# Substitutions in a nanobody designed against an aldo/keto reductase

The starting design is a nanobody (VHH) that meets its target, an aldo/keto reductase, mainly at surface loops. All structures and binding effects described here are computed rather than measured, and may be mistaken.

Target sequence: MTCPPGGSLLVAGKTVSRLGLGTMRLAGPGNWGAPPDPAAALRLLRTAVGEGGVTHIDTADAYGPHTVEELIRRALHPYGDDLLVATKVGLIRPGPGVYEPLCRPAHLRHAVEASLRRLGCERLSLCYLHRVDAAVPLGDQLGALTDLRDEGKIAHIGLSRVSVEEIDRARALTPIAAVQNPMNLAQAHDEALEHCRRAHIPYVAYRPLGKGRLIGEGLPRVLGRLLDLGPHVALIPGTTREDHLLQLVRAARAARPAPPA

Starting nanobody sequence: QVQLQESGGGLVQAGGSLRLSCAASGTIDSDDAAGWYRQAPGKEREFVAAIIWGGITGYADSVKGRFTISRDNAKNTVYLQMNSLKPEDTAVYYCAVDRDGDFEYIEDAYWGQGTQVTVSS

Modelled complex:
């Protein structure tokens, strides 16, 4: 067995590979509907966790919607103890090209309970508030998630697409186990990156390669630079192709080789 | 970098039609998303229509059946055909392009300057 791709990081109580896998594109075009080739999508997930050594899978109930969570259950259940499957709630899909925050407490509860069923688990290891809903007081949104954590349905709460101010407001209400924001070398400026470092909060970079256009000889260097943004950084690039996944894994291992035995 | 310029707005009577155009400088990849948003006075900007990666189109419920988004790759141009216009359609219409192809992070999209559409009763 090889070292975890990109090295290791403690996220939501689990030591995971710093190269994770974002799953949004498994829904197919527009992140809408079922995967066009379900067998290939299942193989991709299994290869990532098996041969690839990826132990951080990132999804959301918005992906498909719902269809990617179902796919993850089909591919990976029962989940190993070392595998982090993170999901998100609070962003609904009224149609293709449309994303809408909806974080009323009743909806958040409904969404989490539905994600538990779709993923086939009794507790979500990490559940992000996918977007802060400006129409709902933050205390109500996070209160719904903390109630679900107190009930044993969520282990850890994270925040997605948030500012430093939103992170601080949320932390005054409940512990935050991870922050997920867009980050790549073309826009490697996010005040939350350093803020999370100082607060010892894992920072999960969404779309770290943009559209995944960095394939080939430069890839270990690019991944290395992204990982060098801080020891608290994890990457969740997406892909629909198994050969691209294995290229990412090889590049992440090259960027962070195992120490000598 | 993409610069976007809308045209085709104006004054039209209720029941009429307009066709908005959005010309893009630089190449728009077939995998990029393009869309239209609008903002009426005193209201927040709202989604109207998008064509996203894979060629899938989506419409706000308020315009479904009346508006059609399309693109012409040869002209690097996105269109919004607006039929059966209502006074409630009065707004500044903005073209947007998202290099990530899905508009999930709308704040990171490239935006045009907007074109006024006014529908008189």

Numbering is sequential along each chain. In the binder's CDR2, I52, W53 and I56 together lie against the target loops containing P29–G30 and P96–G97, with framework F47 against target V98. CDR3 is largely acidic: D100 and D102 form salt bridges with target R207, E104 with target R131, and E107 and D108 with target R161. Binder Y105 rests against target R131, R161 and Y206. In CDR1, D29 and D32 pair with target R213 and K211, respectively.

Each design is made from and compared with the reference, the best design so far, which is initially the starting nanobody.

## 1. Position 101

Substituting G to A at position 101 is predicted to impair binding. This CDR3 glycine has no consistent target contact, and the variant cannot be placed reliably. Glycine permits backbone angles that alanine disfavors, which may matter between the salt-bridging binder residues D100 and D102.

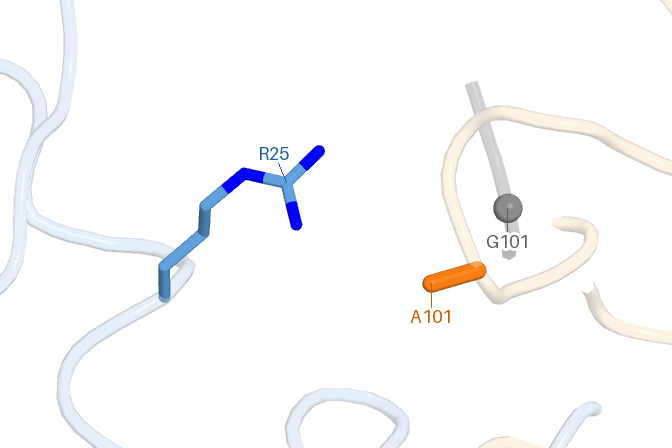
G to A at position 101 near target R25, with the old side chain gray, the new one orange and target residues blue. Dashes in these pictures mark polar contacts in a single prediction; the discussion ignores those that don't recur across predictions.

## 2. Position 100

With D to Q at position 100 in CDR3, predicted binding is reduced. The aspartate lies against target R207, forming a salt bridge and a backbone hydrogen bond. The variant's placement is uncertain, but glutamine is neutral, so loss of the charge pair is a likely cause.

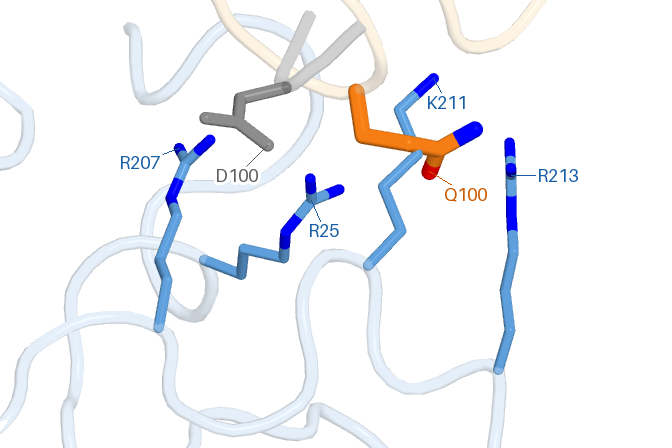
D to Q at position 100, overlaid on the earlier pose, with target R25, R207, K211 and R213.

## 3. Position 108

The substitution D to Y at position 108 is predicted to be deleterious. It removes the CDR3 carboxylate that pairs with target R161 and introduces a large, rigid ring. No dependable pose emerges, so the effects of charge and bulk cannot be separated here.

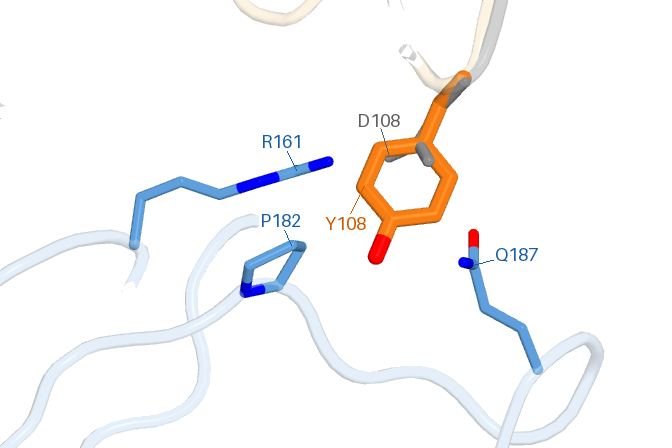
D to Y at position 108, overlaid on the earlier pose, with target R161, P182 and Q187.

## 4. Position 54

For G to F at position 54, the predicted effect is negative. The CDR2 glycine only grazes target P29, and the variant's position on the target is unresolved. Phenylalanine may crowd the target loop or distort the CDR2 turn.

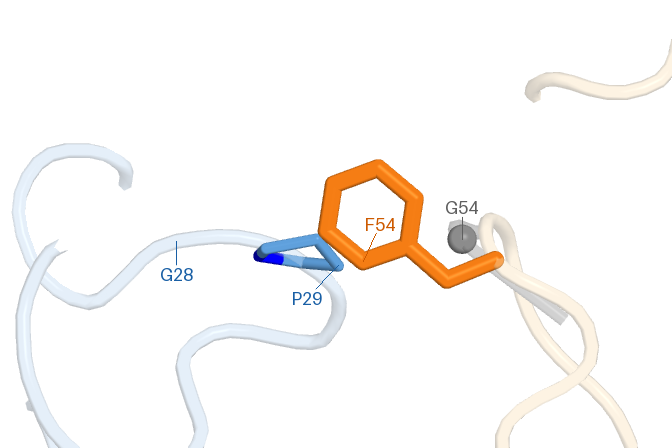
G to F at position 54, overlaid on the earlier pose, with target G28 and P29.

## 5. Position 52

Substituting I to F at position 52 is predicted to improve binding. The CDR2 isoleucine contacts target G30, P96 and G97, whereas the phenylalanine lies against target P29 and G30. A flat, nonpolar ring plausibly suits the proline ring and exposed glycine backbone.

Binder E104 also gains a salt bridge with target R207. Binder W53 loses its packing and backbone hydrogen bond with target G30, and binder I56 loses contact with target P96. This design becomes the reference.

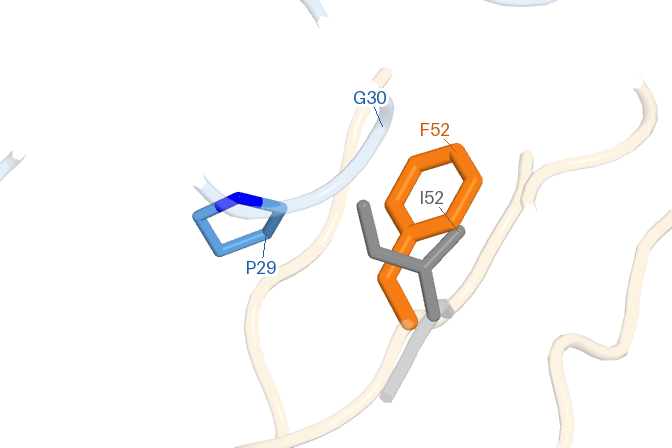
I to F at position 52, with the old binder overlaid on the new pose, beside target P29 and G30.

## 6. Positions 32 and 52

Combining D to F at position 32 with F to G at position 52 greatly reduces predicted binding. In the reference, D32 in CDR1 makes only marginal contact with target K211, while F52 covers target P29 and G30. The variant has no reliable placement. Losing the ring at 52 is a plausible cause, but neither substitution is isolated.

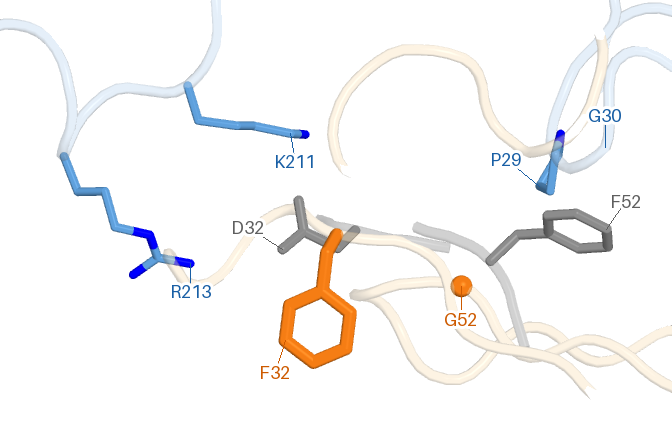
F to G at position 52 and D to F at position 32, overlaid on the earlier pose, with target P29, G30, K211 and R213.

## 7. Positions 27 and 107

Together, T to S at position 27 and E to D at position 107 are predicted to impair binding. Neither residue at CDR1 position 27 contacts the target consistently. In the reference, E107 in CDR3 forms a salt bridge with target R131, whereas D107 has no stable partner. Shorter reach may explain the result, although position 27 could contribute.

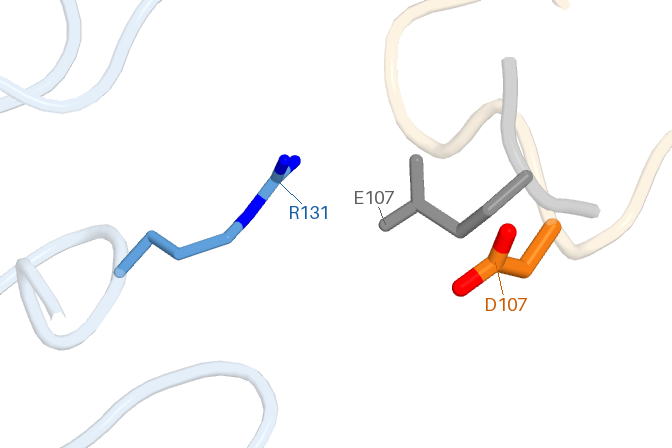
E to D at position 107, with target R131.

## 8. Position 52

The predicted effect of F to S at position 52 is strongly negative. A small, polar side chain replaces the ring that covers target P29 and G30, and the complex can no longer be modelled with confidence. This single substitution suggests that the site needs substantial nonpolar surface.

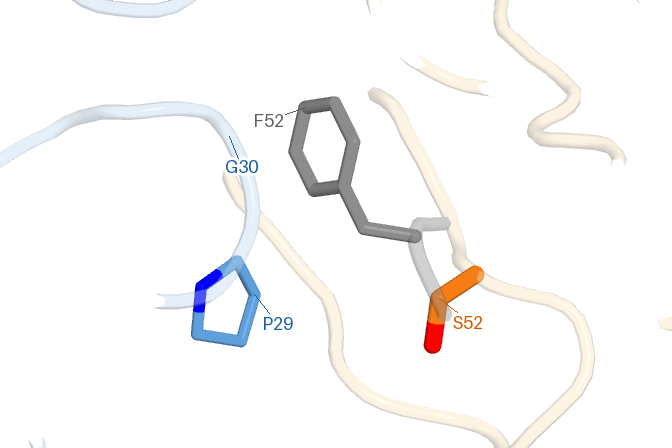
F to S at position 52, overlaid on the earlier pose, with target P29 and G30.

## 9. Position 56

With I to M at position 56, predicted binding is improved. The CDR2 isoleucine touches only target P29, while methionine also reaches target W32 and P96. Its flexible chain, unbranched near the backbone, probably fits this hydrophobic patch more readily. Elsewhere, binder E107 gains packing against target R161, and binder D100 loses its backbone hydrogen bond to target R207. This design is the new reference, carrying F52 and M56.

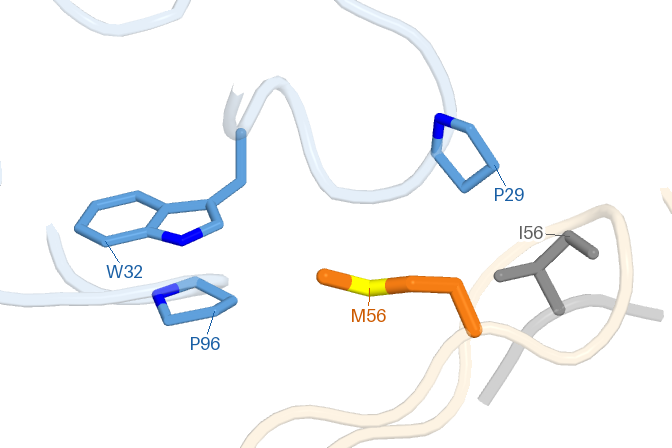
I to M at position 56, with target P29, W32 and P96.

## 10. Positions 56 and 108

The combination of M to L at position 56 and D to L at position 108 is predicted to be beneficial. L56 keeps the contacts with target W32 and P96 but not P29. At 108, the salt bridge with target R161 gives way to nonpolar contact with target P182, on a strand.

Binder D31 and D32 gain salt bridges with target K211, and binder F47 gains contact with target G97, while binder E107 loses its packing against target R161. This comparison cannot apportion the gain between the substitutions. Both are carried forward, so the reference now has F52, L56 and L108.

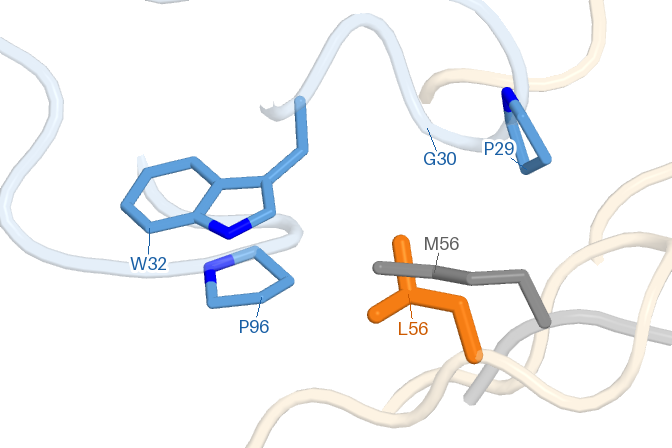
M to L at position 56, with target P29, G30, W32 and P96.

## 11. Positions 34 and 58

Predicted binding is sharply reduced by A to V at position 34 together with G to N at position 58. A34 in CDR1 has no persistent target contact, and G58 in CDR2 just brushes target P96. The variant's pose is uncertain. Either larger side chain could disturb the binder's loops, and asparagine might crowd the target, but the contacts do not identify the cause.

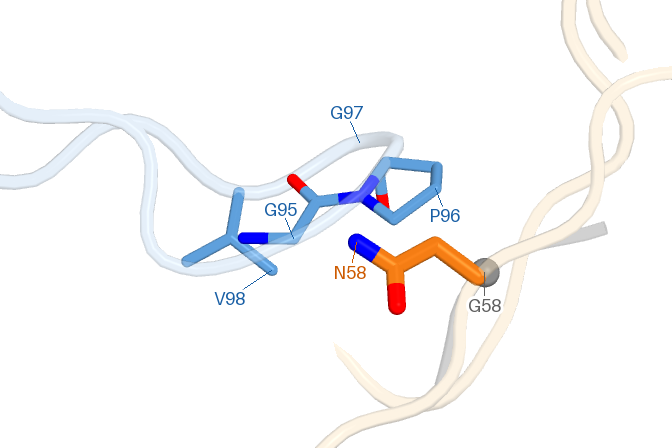
G to N at position 58, overlaid on the earlier pose, with target G95, P96, G97 and V98.

## 12. Position 107

On its own, E to D at position 107 is predicted to be deleterious. Both residues form a salt bridge with target R161, although binder D102 loses contact with target G30 in the variant. Together with design 7, this suggests that glutamate's extra length allows a better fit among the arginines, even when aspartate can still pair with one.

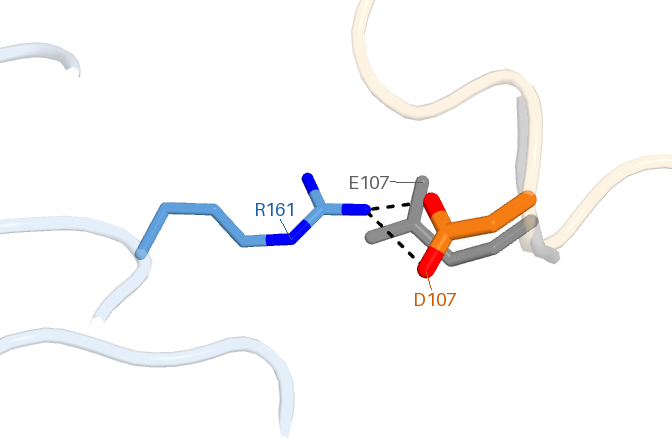
E to D at position 107, with target R161.

## 13. Position 52

Substituting F to H at position 52 is predicted to impair binding severely. In the current reference, F52 spans target P29, G30, P96 and G97. Histidine loses P29, keeps the others and adds a hydrogen bond to the G97 backbone.

Binder W53 gains contact with target R25, and binder R99 gains a backbone hydrogen bond to target R207. However, binder D31 loses its salt bridge with target K211, and binder F47 and D100 lose packing against target G97 and R207, respectively. A smaller, polar ring appears to suit this site poorly, even with a hydrogen bond.

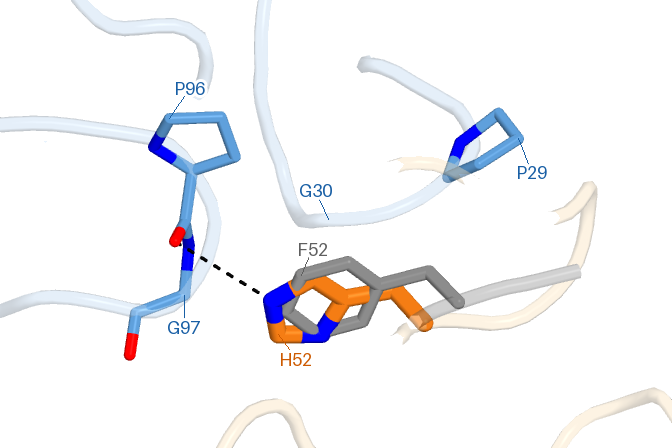
F to H at position 52, with target P29, G30, P96 and G97.

## 14. Position 105

For Y to F at position 105 in CDR3, the predicted effect is negative. Both rings sit against target R161, P182 and Y206, so the contacts do not explain the difference. The tyrosine hydroxyl may suit the polar surroundings, though no specific hydrogen bond is identified.

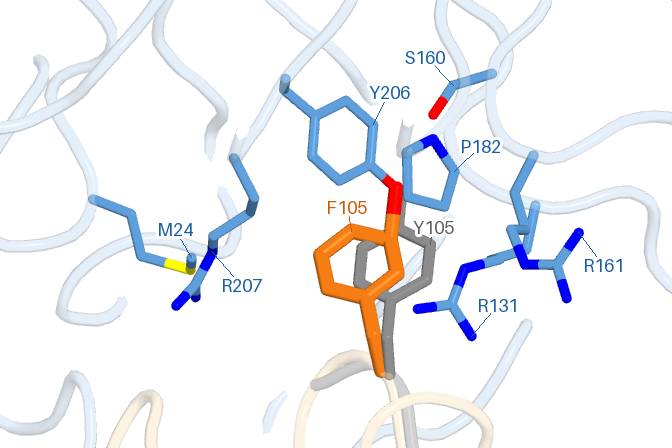
Y to F at position 105, with target M24, R131, S160, R161, P182, Y206 and R207.

## 15. Position 108

With L to D at position 108, which restores the starting residue, predicted binding is reduced. The contact with target P182 is lost, and the aspartate only skims target R161, although binder E107 regains packing against that arginine. This isolates a preference for leucine over aspartate in this background. Given design 3, the site probably suits a medium-sized aliphatic group better than a charge or a bulky ring.

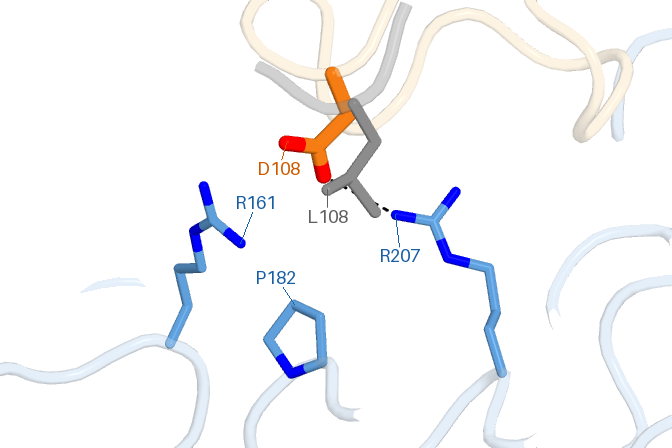
L to D at position 108, with target R161, P182 and R207.

## 16. Position 55

The substitution G to D at position 55 is predicted to be strongly deleterious. Neither residue makes a lasting target contact. Binder W53 gains contact with target R25, but binder L56 loses target W32, binder F47 loses target G97, and binder D31 loses its salt bridge with target K211. The effect is probably indirect, with the CDR2 turn needing glycine to position its neighbors.

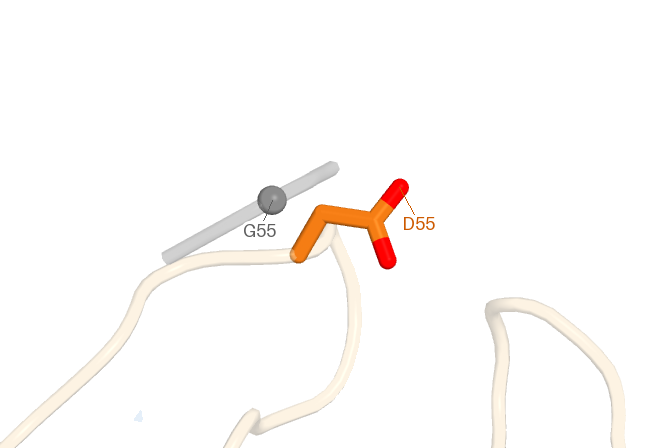
G to D at position 55, with the old binder overlaid on the new pose and no target residue near enough to be drawn.

## The best design and what the target favors

Design 10 is the best overall. It carries I to F at position 52, I to L at position 56 and D to L at position 108. Its predicted binding is greatly improved over the start, and its interface is modelled with confidence.

Final nanobody sequence: QVQLQESGGGLVQAGGSLRLSCAASGTIDSDDAAGWYRQAPGKEREFVAAIFWGGLTGYADSVKGRFTISRDNAKNTVYLQMNSLKPEDTAVYYCAVDRDGDFEYIELAYWGQGTQVTVSS

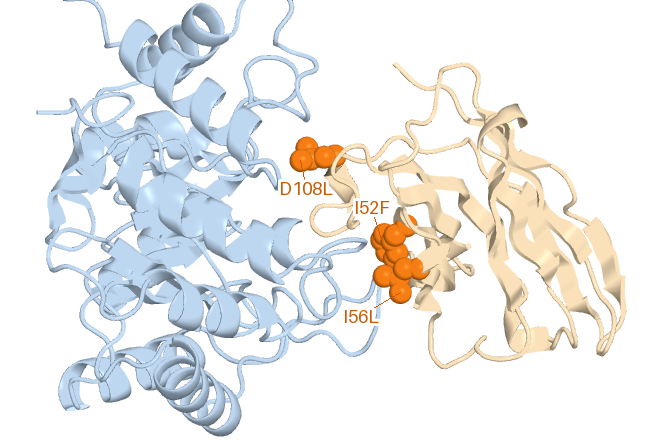
The final complex, with the target pale blue, the binder pale orange and side chains that differ from the start as orange spheres.

The predictions favor nonpolar side chains against the target's proline- and glycine-rich loops. Binder F52 spans target P29, G30, P96 and G97, flanked by binder W53 and F47. At binder position 56, leucine or methionine reaches target W32 and P96. In CDR3, tyrosine is favored at 105, against target R161, P182 and Y206, and leucine at 108, against target P182.

The target's basic residues are matched by acidic side chains in the modelled complex. Binder D100 pairs with target R207, E107 with target R161, and E104 with target R131, while also hydrogen-bonding to target H130 and Y206. Binder D29, D31 and D32 gather around target K211. The individual importance of E104 and these CDR1 aspartates is untested, as is the cost of binder R99 lying near the like-charged target R213.

The predictions disfavor small or polar residues at binder position 52, glutamine at 100, phenylalanine at 105, the shorter acid at 107, and tyrosine or aspartate at 108. They also favor keeping binder G54, G55 and G101, where each tested replacement reduces predicted binding even though the glycines make little or no contact with the target.